Side-chain swaps in a nanobody modelled against a flagellar protein

The target is a flagellar protein, or possibly one domain of it, from an unclassified member of the Elusimicrobiota. Its site comprises the exposed edge of an acidic strand and the nonpolar face of a neighbouring helix. All structures and changes in binding described here come from computation, not from experiment.

Target sequence: MIILHRLNGQAVTINAELIESVESMPDTKVVLISNNQYLVKESPTEIVEKVVEYKRKITGNPPVPPL

Starting nanobody: EVQLVESGGGLVQAGDSLRLSCTASGRTSSIYTVAWFRQAPGKEREFVSVIRLLDGSTDYADSVRGRFSISADSAKNTVYLQMNSLKPEDTAVYYCAVSSALLFLRYLRPDRYDHWGQGTQVTVSS

Folding the sequences together gives this model.
Amino acid sequence: MIILHRLNGQAVTINAELIESVESMPDTKVVLISNNQYLVKESPTEIVEKVVEYKRKITGNPPVPPL
Amino acid sequence: EVQLVESGGGLVQAGDSLRLSCTASGRTSSIYTVAWFRQAPGKEREFVSVIRLLDGSTDYADSVRGRFSISADSAKNTVYLQMNSLKPEDTAVYYCAVSSALLFLRYLRPDRYDHWGQGTQVTVSS
Repeated sequence: MIILHRLNGQAVTINAELIESVESMPDTKVVLISNNQYLVKESPTEIVEKVVEYKRKITGNPPVPPL
Repeated sequence: EVQLVESGGGLVQAGDSLRLSCTASGRTSSIYTVAWFRQAPGKEREFVSVIRLLDGSTDYADSVRGRFSISADSAKNTVYLQMNSLKPEDTAVYYCAVSSALLFLRYLRPDRYDHWGQGTQVTVSS
């Protein structure tokens, strides 16, 4: 799950695994495989960074031990 | 408008390597996804490989996985397809295609791509 922000500032939680595509037109449009579409404040670059971070977390990088 | 030029095709022997290039010109700043497709005589155009330019992530068709490698050189506006261990069944016209959308899914579908090159012939003899 990643958190994005609608144009009015409202937070929305999106399953990164269901993102079909991201477009810039003139606002960023995130399209899910369900055909749901979100216009968000984040740039395509910011969304990629969030998706990459999400994928690193779920692919099992060892947790940092507590001090 | 985007213009795409493929190069590097030719006639090679089975087991040889070949590197294809796809050079983009025009409004290249709107290109987020680049893919290679191929079309053998009498067959439909099929997906070969994809690269997403923002993070460099890639995918491959199962028939080429481990033999082909896609890469990008943003300074040259060029995407490469390195083809190793070529087989006669790799014989086809190879096309590069681009999308202004960053495609995470359904990138195997040709209809998701906005612009196409003219193609370069690759022929692998036995």

Residues are numbered sequentially along each chain, not by an antibody scheme. At the start, the nanobody's CDR3 lies along target Glu20 to Glu23, while CDR1 and CDR2 meet the helix at Pro44 and Val48. Swapped residues always belong to the binder, and the residues they touch to the target. Each mutant is made from and compared with the incumbent, the best design so far.

(1) Asp55→Asn removes a CDR2 charge resting against Val48. Arg106→Tyr replaces a CDR3 residue that forms a salt bridge with Glu20 and hydrogen-bonds to the Ile33 backbone. Predicted affinity is sharply down. No reliable complex emerges; tyrosine's inability to supply arginine's charge is a plausible cause, though the swaps are not separated.

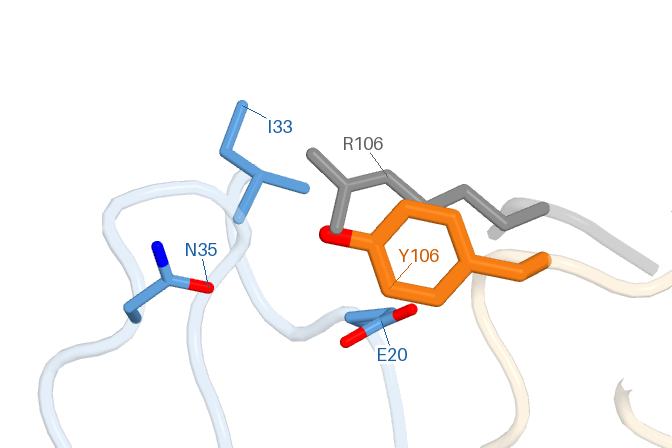
Arg106→Tyr laid onto the incumbent's pose near Glu20, Ile33 and Asn35, with the old side chain gray, the new one orange and target residues blue. In every panel, a dashed line is a polar contact in that particular model; the text goes by what most predictions agree on, which may be fewer bonds.

(2) Tyr32→His alters a CDR1 contact with Pro44. Leu105→Met alters a CDR3 residue that lies against Ile19, Glu20 and Ile33 and shares a backbone hydrogen bond with Glu20. Predicted binding seems level with the incumbent's, and neither swap is kept. His32 loses steady contact, while Met105 keeps the bond and trades Ile19 for Leu18, suggesting some latitude at both positions.

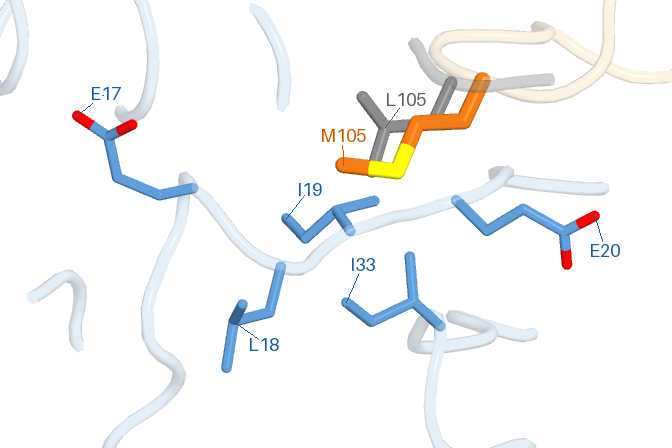
Leu105→Met beside target Leu18, Ile19, Glu20 and Ile33.

(3) Asp55→Leu, next to Val48, accompanies Phe104→Tyr and Leu105→Arg. Phe104 rests on Ile19 and Val22 and, like Leu105, bonds to the Glu20 backbone. Computed affinity decreases steeply. The binder cannot be placed with confidence, so the responsible swap is unknown.

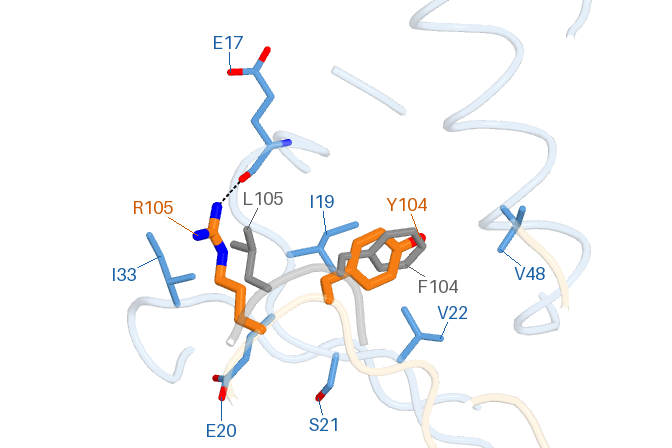
Leu105→Arg and Phe104→Tyr near target Ile19, Glu20, Val22 and Ile33.

(4) Leu105→Ile reshapes the side chain against Ile19 and Ile33, and Arg112→Pro removes a CDR3 salt bridge to Glu20. With both introduced, predicted binding is greatly weakened. No dependable pose results. Proline lacks the charge and restricts the backbone, and either effect could unsettle the loop.

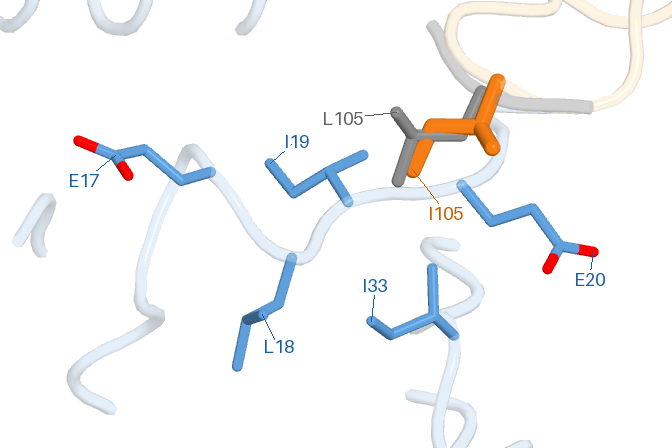
Leu105→Ile beside target Ile19, Glu20 and Ile33.

(5) Leu54→Ile and Asp55→Gly alter CDR2 where Leu54 meets Pro44 and both residues meet Val48. Their predicted effect is to improve binding, and this mutant becomes the incumbent. Ile54 adds Thr45 to its contacts, while Gly55 only grazes Val48. A better fit to the helix and removal of a charge from a nonpolar surface may both contribute.

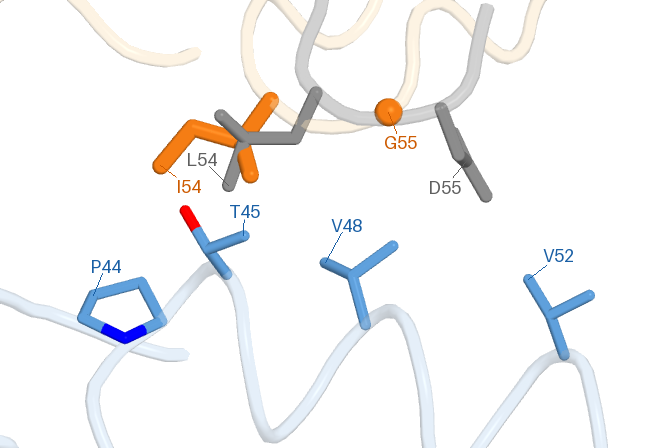
Leu54→Ile and Asp55→Gly facing target Pro44, Thr45 and Val48.

(6) Gly55→Asp restores the side chain beside Val48, and Leu108→Asn changes a CDR3 residue with no lasting target contact. Predicted binding is judged worse. Asp55 again presses on Val48, while Asn108 stays clear of the target, suggesting that the carboxylate is poorly accommodated.

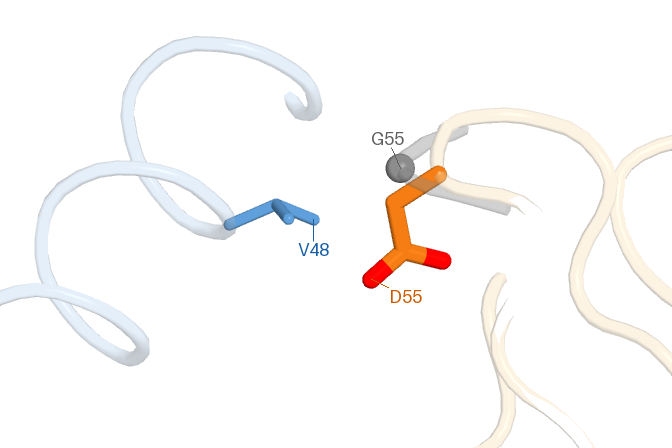
Gly55→Asp next to target Val48.

(7) Gly55→Phe puts a ring where glycine skims Val48, and Leu105→Ile revisits the residue bonded to the Glu20 backbone. Predicted affinity is down. Phe55 reaches Val48, Pro65 and Pro66, but Ile105 loses both the backbone bond and Ile19. Branching close to the backbone may disturb the pairing here, at a cost that extra packing does not repay.

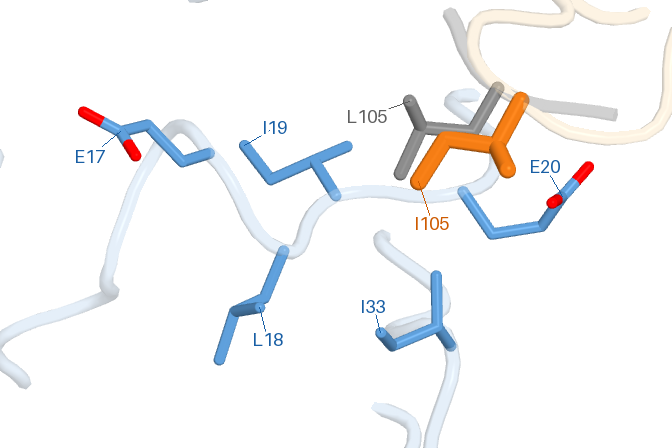
Leu105→Ile near target Ile19, Glu20 and Ile33.

(8) Tyr32→Met replaces a ring now lying on Ser24. Arg106→Asp and Arg112→Asn remove, respectively, contacts with Glu20 and Ile33 and the salt bridge to Glu20. Modelled binding seems far weaker than the incumbent's. The placement is uncertain, plausibly because Glu20 loses its positive partners and faces a like charge.

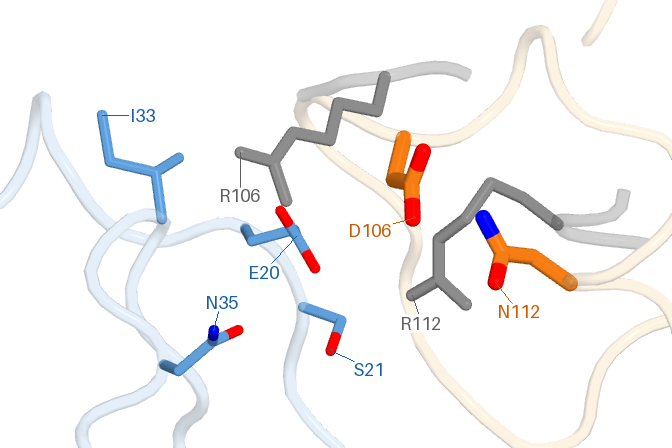
Arg106→Asp and Arg112→Asn around target Glu20, Ser21 and Ile33.

(9) Gly55→Asp, at the edge of Val48, is paired with Leu108→Tyr, at a position without steady contact. Expected affinity decreases. Asp55 returns to Val48, and Tyr108 does not engage the target. The same result with two different residues at 108 points toward the aspartate as the liability.

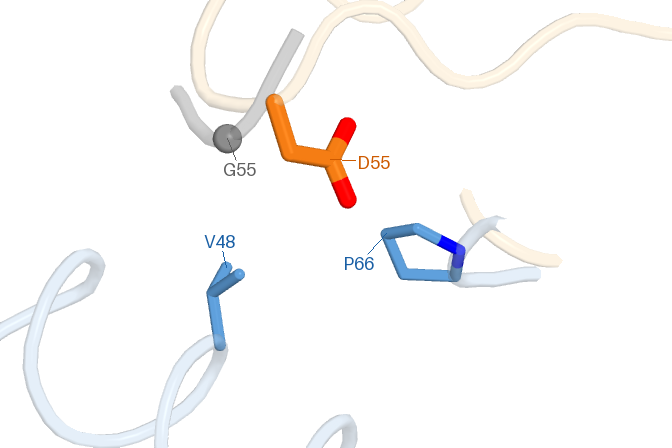
Gly55→Asp near target Val48 and Pro66.

(10) Phe104→Tyr adds a hydroxyl to the ring on Ile19 and Val22, and Arg112→Lys shortens the partner of Glu20. With these in place, predicted binding is weakened. Lys112 preserves the salt bridge, while Tyr104 keeps its backbone bond but exchanges Val22 for Leu67. The hydroxyl may suit this nonpolar patch poorly, although lysine could share the blame.

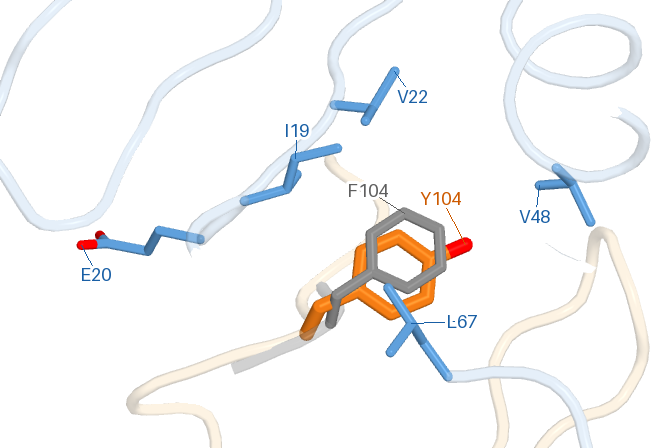
Phe104→Tyr among target Ile19, Val22, Val48 and Leu67.

(11) Tyr32→Leu removes the ring on Ser24, and Phe104→Leu the ring on Ile19 and Val22. Leu102→Tyr enlarges a CDR3 residue that touches Val22 and bonds to its backbone. The computed effect is to reduce binding. The backbone bonds survive and Tyr102 gains Val48, but Leu104 loses Val22, which Leu32 only brushes. Leucine may underfill the space at 104.

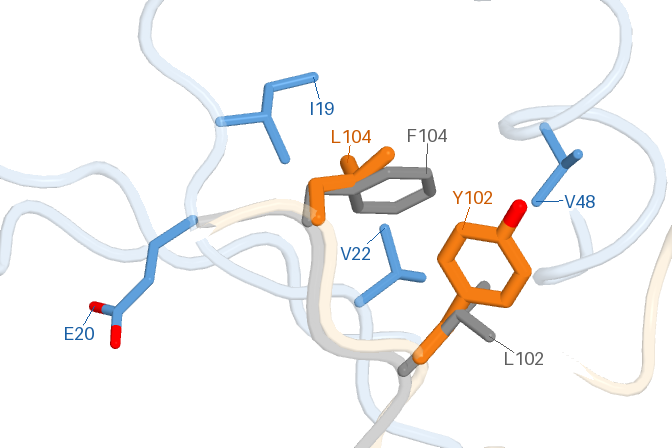
Phe104→Leu and Leu102→Tyr against target Ile19, Val22 and Val48.

(12) Leu102→Arg, Leu103→Arg and Phe104→Val alter the stretch paired with Val22 and Glu20, in which Leu103 only skims Glu20 and Ser21. Predicted binding is judged much worse. No convincing complex forms, perhaps because a charge and a small side chain replace the hydrophobic cover over Val22.

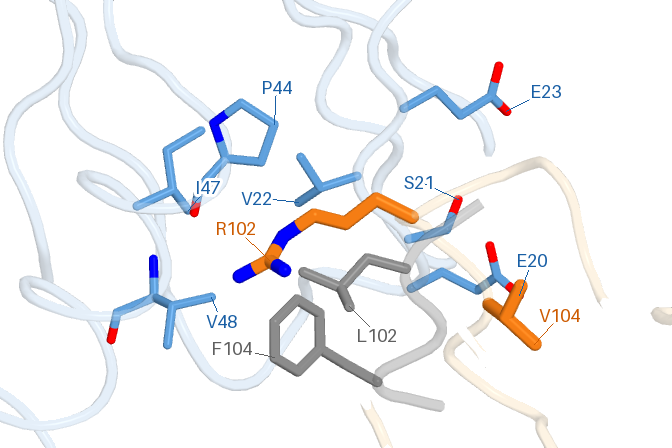
Leu102→Arg and Phe104→Val laid onto the incumbent's pose near target Glu20, Val22 and Val48.

(13) Gly55→Ser adds a small polar group near Val48, and Arg112→Met neutralises the salt-bridge partner of Glu20. Predicted affinity is down. Ser55 hydrogen-bonds to the Leu67 backbone, and Met112 merely lies against Glu20. Binder Arg106 now pairs with that glutamate, but apparently does not compensate.

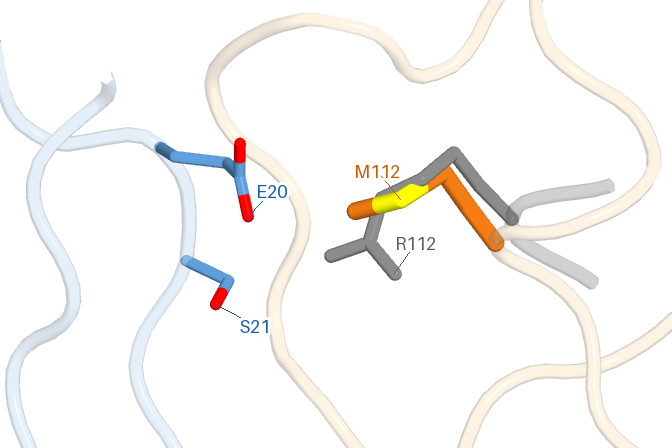
Arg112→Met beside target Glu20 and Ser21.

(14) Leu102→Ser trims the side chain on Val22, and Arg112→His alters the salt bridge to Glu20. Computed binding seems far weaker than the incumbent's. No pose is trustworthy. Serine offers little nonpolar surface and histidine is mostly uncharged, so two anchors are probably compromised together.

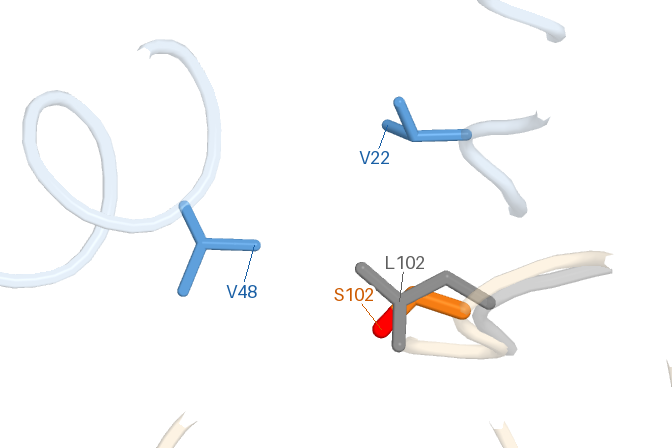
Leu102→Ser near target Val22 and Val48.

(15) Phe104→Leu, over Ile19 and Val22, is combined with Arg112→His, opposite Glu20. Predicted affinity decreases. Leu104 again loses Val22, this time touching Leu67, and His112 scarcely reaches Glu20. Because a complex still forms with His112, the larger loss in mutant 14 probably involves Ser102.

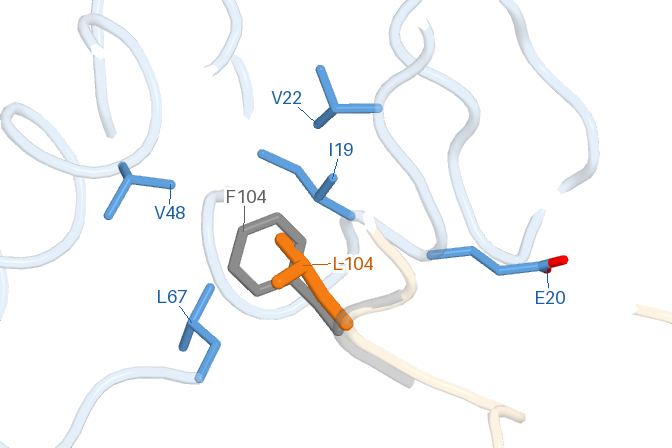
Phe104→Leu among target Ile19, Val22, Val48 and Leu67.

(16) Arg52→Ile changes a CDR2 residue without steady contact, and Leu102→Val shortens the side chain on Val22. With both introduced, modelled binding is improved, and this mutant becomes the incumbent. Ile52 settles on Leu67, as do binder Ser57 and Asp59. Val102 keeps its backbone bond and shifts its packing to Val48, which Phe104 also reaches, while binder Ala101 leaves Glu23. Broader hydrophobic contact is a likely reason, but neither swap can be credited alone.

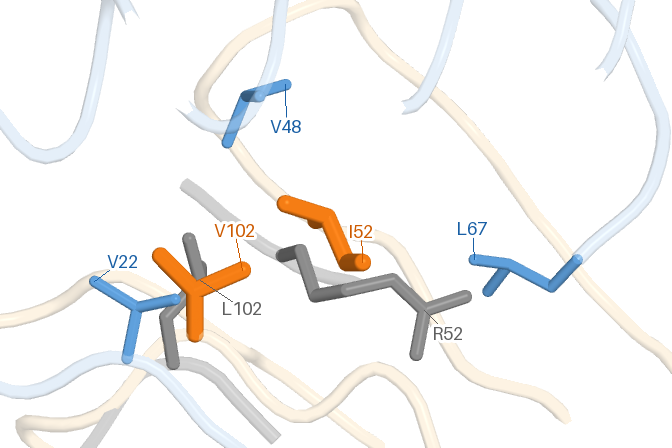
Leu102→Val and Arg52→Ile with target Val22, Val48 and Leu67.

(17) Asp59→Ser shortens a CDR2 residue lying on Leu67, and Leu103→Tyr enlarges one that grazes Glu20 and Ser21. The predicted effect is to reduce binding greatly. Ser59 retains only faint contact with Pro66 and Leu67, while Tyr103 rests on Ser21 and binder Ser100 and Ala101 engage Glu23. Looser contact with Leu67 may matter, but the contacts do not explain so large a loss.

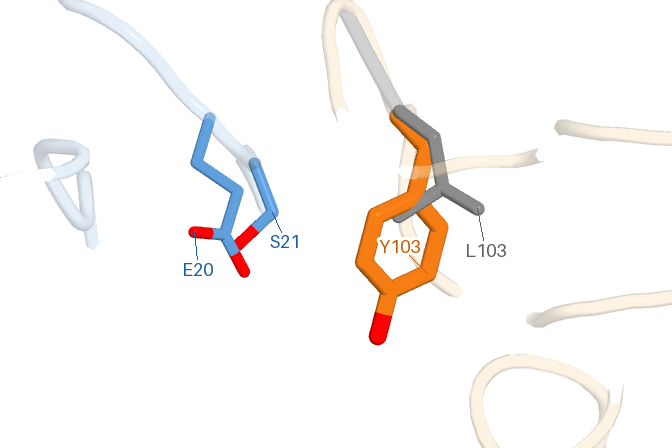
Leu103→Tyr beside target Glu20 and Ser21.

(18) Tyr32→Glu replaces a ring now skimming Ser24 and Pro44, and Leu108→Tyr again changes a residue without steady contact. Leu105→Lys alters the residue spanning Leu18, Ile19, Glu20 and Ile33. Predicted binding is judged better, and all three swaps are kept. Lys105 retains the backbone bond and packs against Glu20 and Ile33, while Glu32 and Tyr108 make no lasting contact. Binder Ser100 hydrogen-bonds to Glu23, and Ala101 returns to it. Lysine's charge may complement the acidic surface, but no salt bridge appears and its contribution is not isolated.

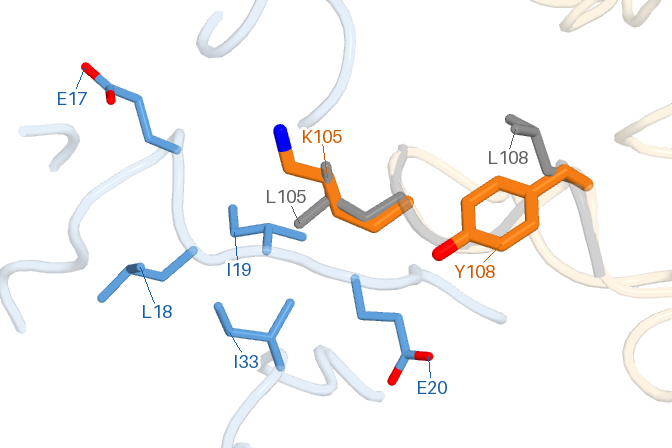
Leu105→Lys and Leu108→Tyr near target Glu17, Glu20 and Ile33.

Mutant 18 is the best design overall, with a confidently modelled interface and predicted binding far better than at the start. It carries Tyr32→Glu, Arg52→Ile, Leu54→Ile, Asp55→Gly, Leu102→Val, Leu105→Lys and Leu108→Tyr.

Final nanobody: EVQLVESGGGLVQAGDSLRLSCTASGRTSSIETVAWFRQAPGKEREFVSVIILIGGSTDYADSVRGRFSISADSAKNTVYLQMNSLKPEDTAVYYCAVSSAVLFKRYYRPDRYDHWGQGTQVTVSS

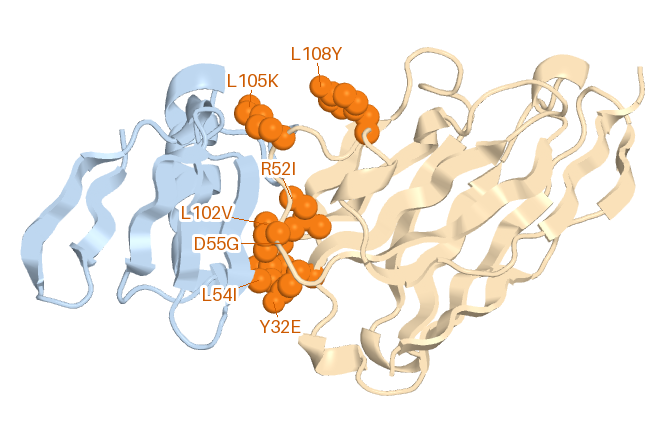
The final complex, with the target pale blue, the binder pale orange and side chains that differ from the start shown as orange spheres.

The predictions favor a CDR3 whose backbone pairs with the target strand, through binder position 102 to Val22 and positions 104 and 105 to Glu20. They favor a compact hydrophobe such as valine at 102, and phenylalanine at 104 to cover target Ile19, Val22, Val48 and Val51. Position 105 accepts leucine, methionine or lysine. Arginine is preferred at 106, against target Ile33, and at 112, opposite Glu20. In CDR2, the favored arrangement has Ile54 on the helix, glycine at 55, and Ile52 and Asp59 against target Leu67. Positions 32 and 108 need no steady contact.

The changes to avoid, as inferred from combined swaps, are loss of either arginine, a polar residue at 102, tyrosine or a smaller side chain at 104, isoleucine at 105, an aspartate against target Val48, and the pairing of Ser59 with Tyr103.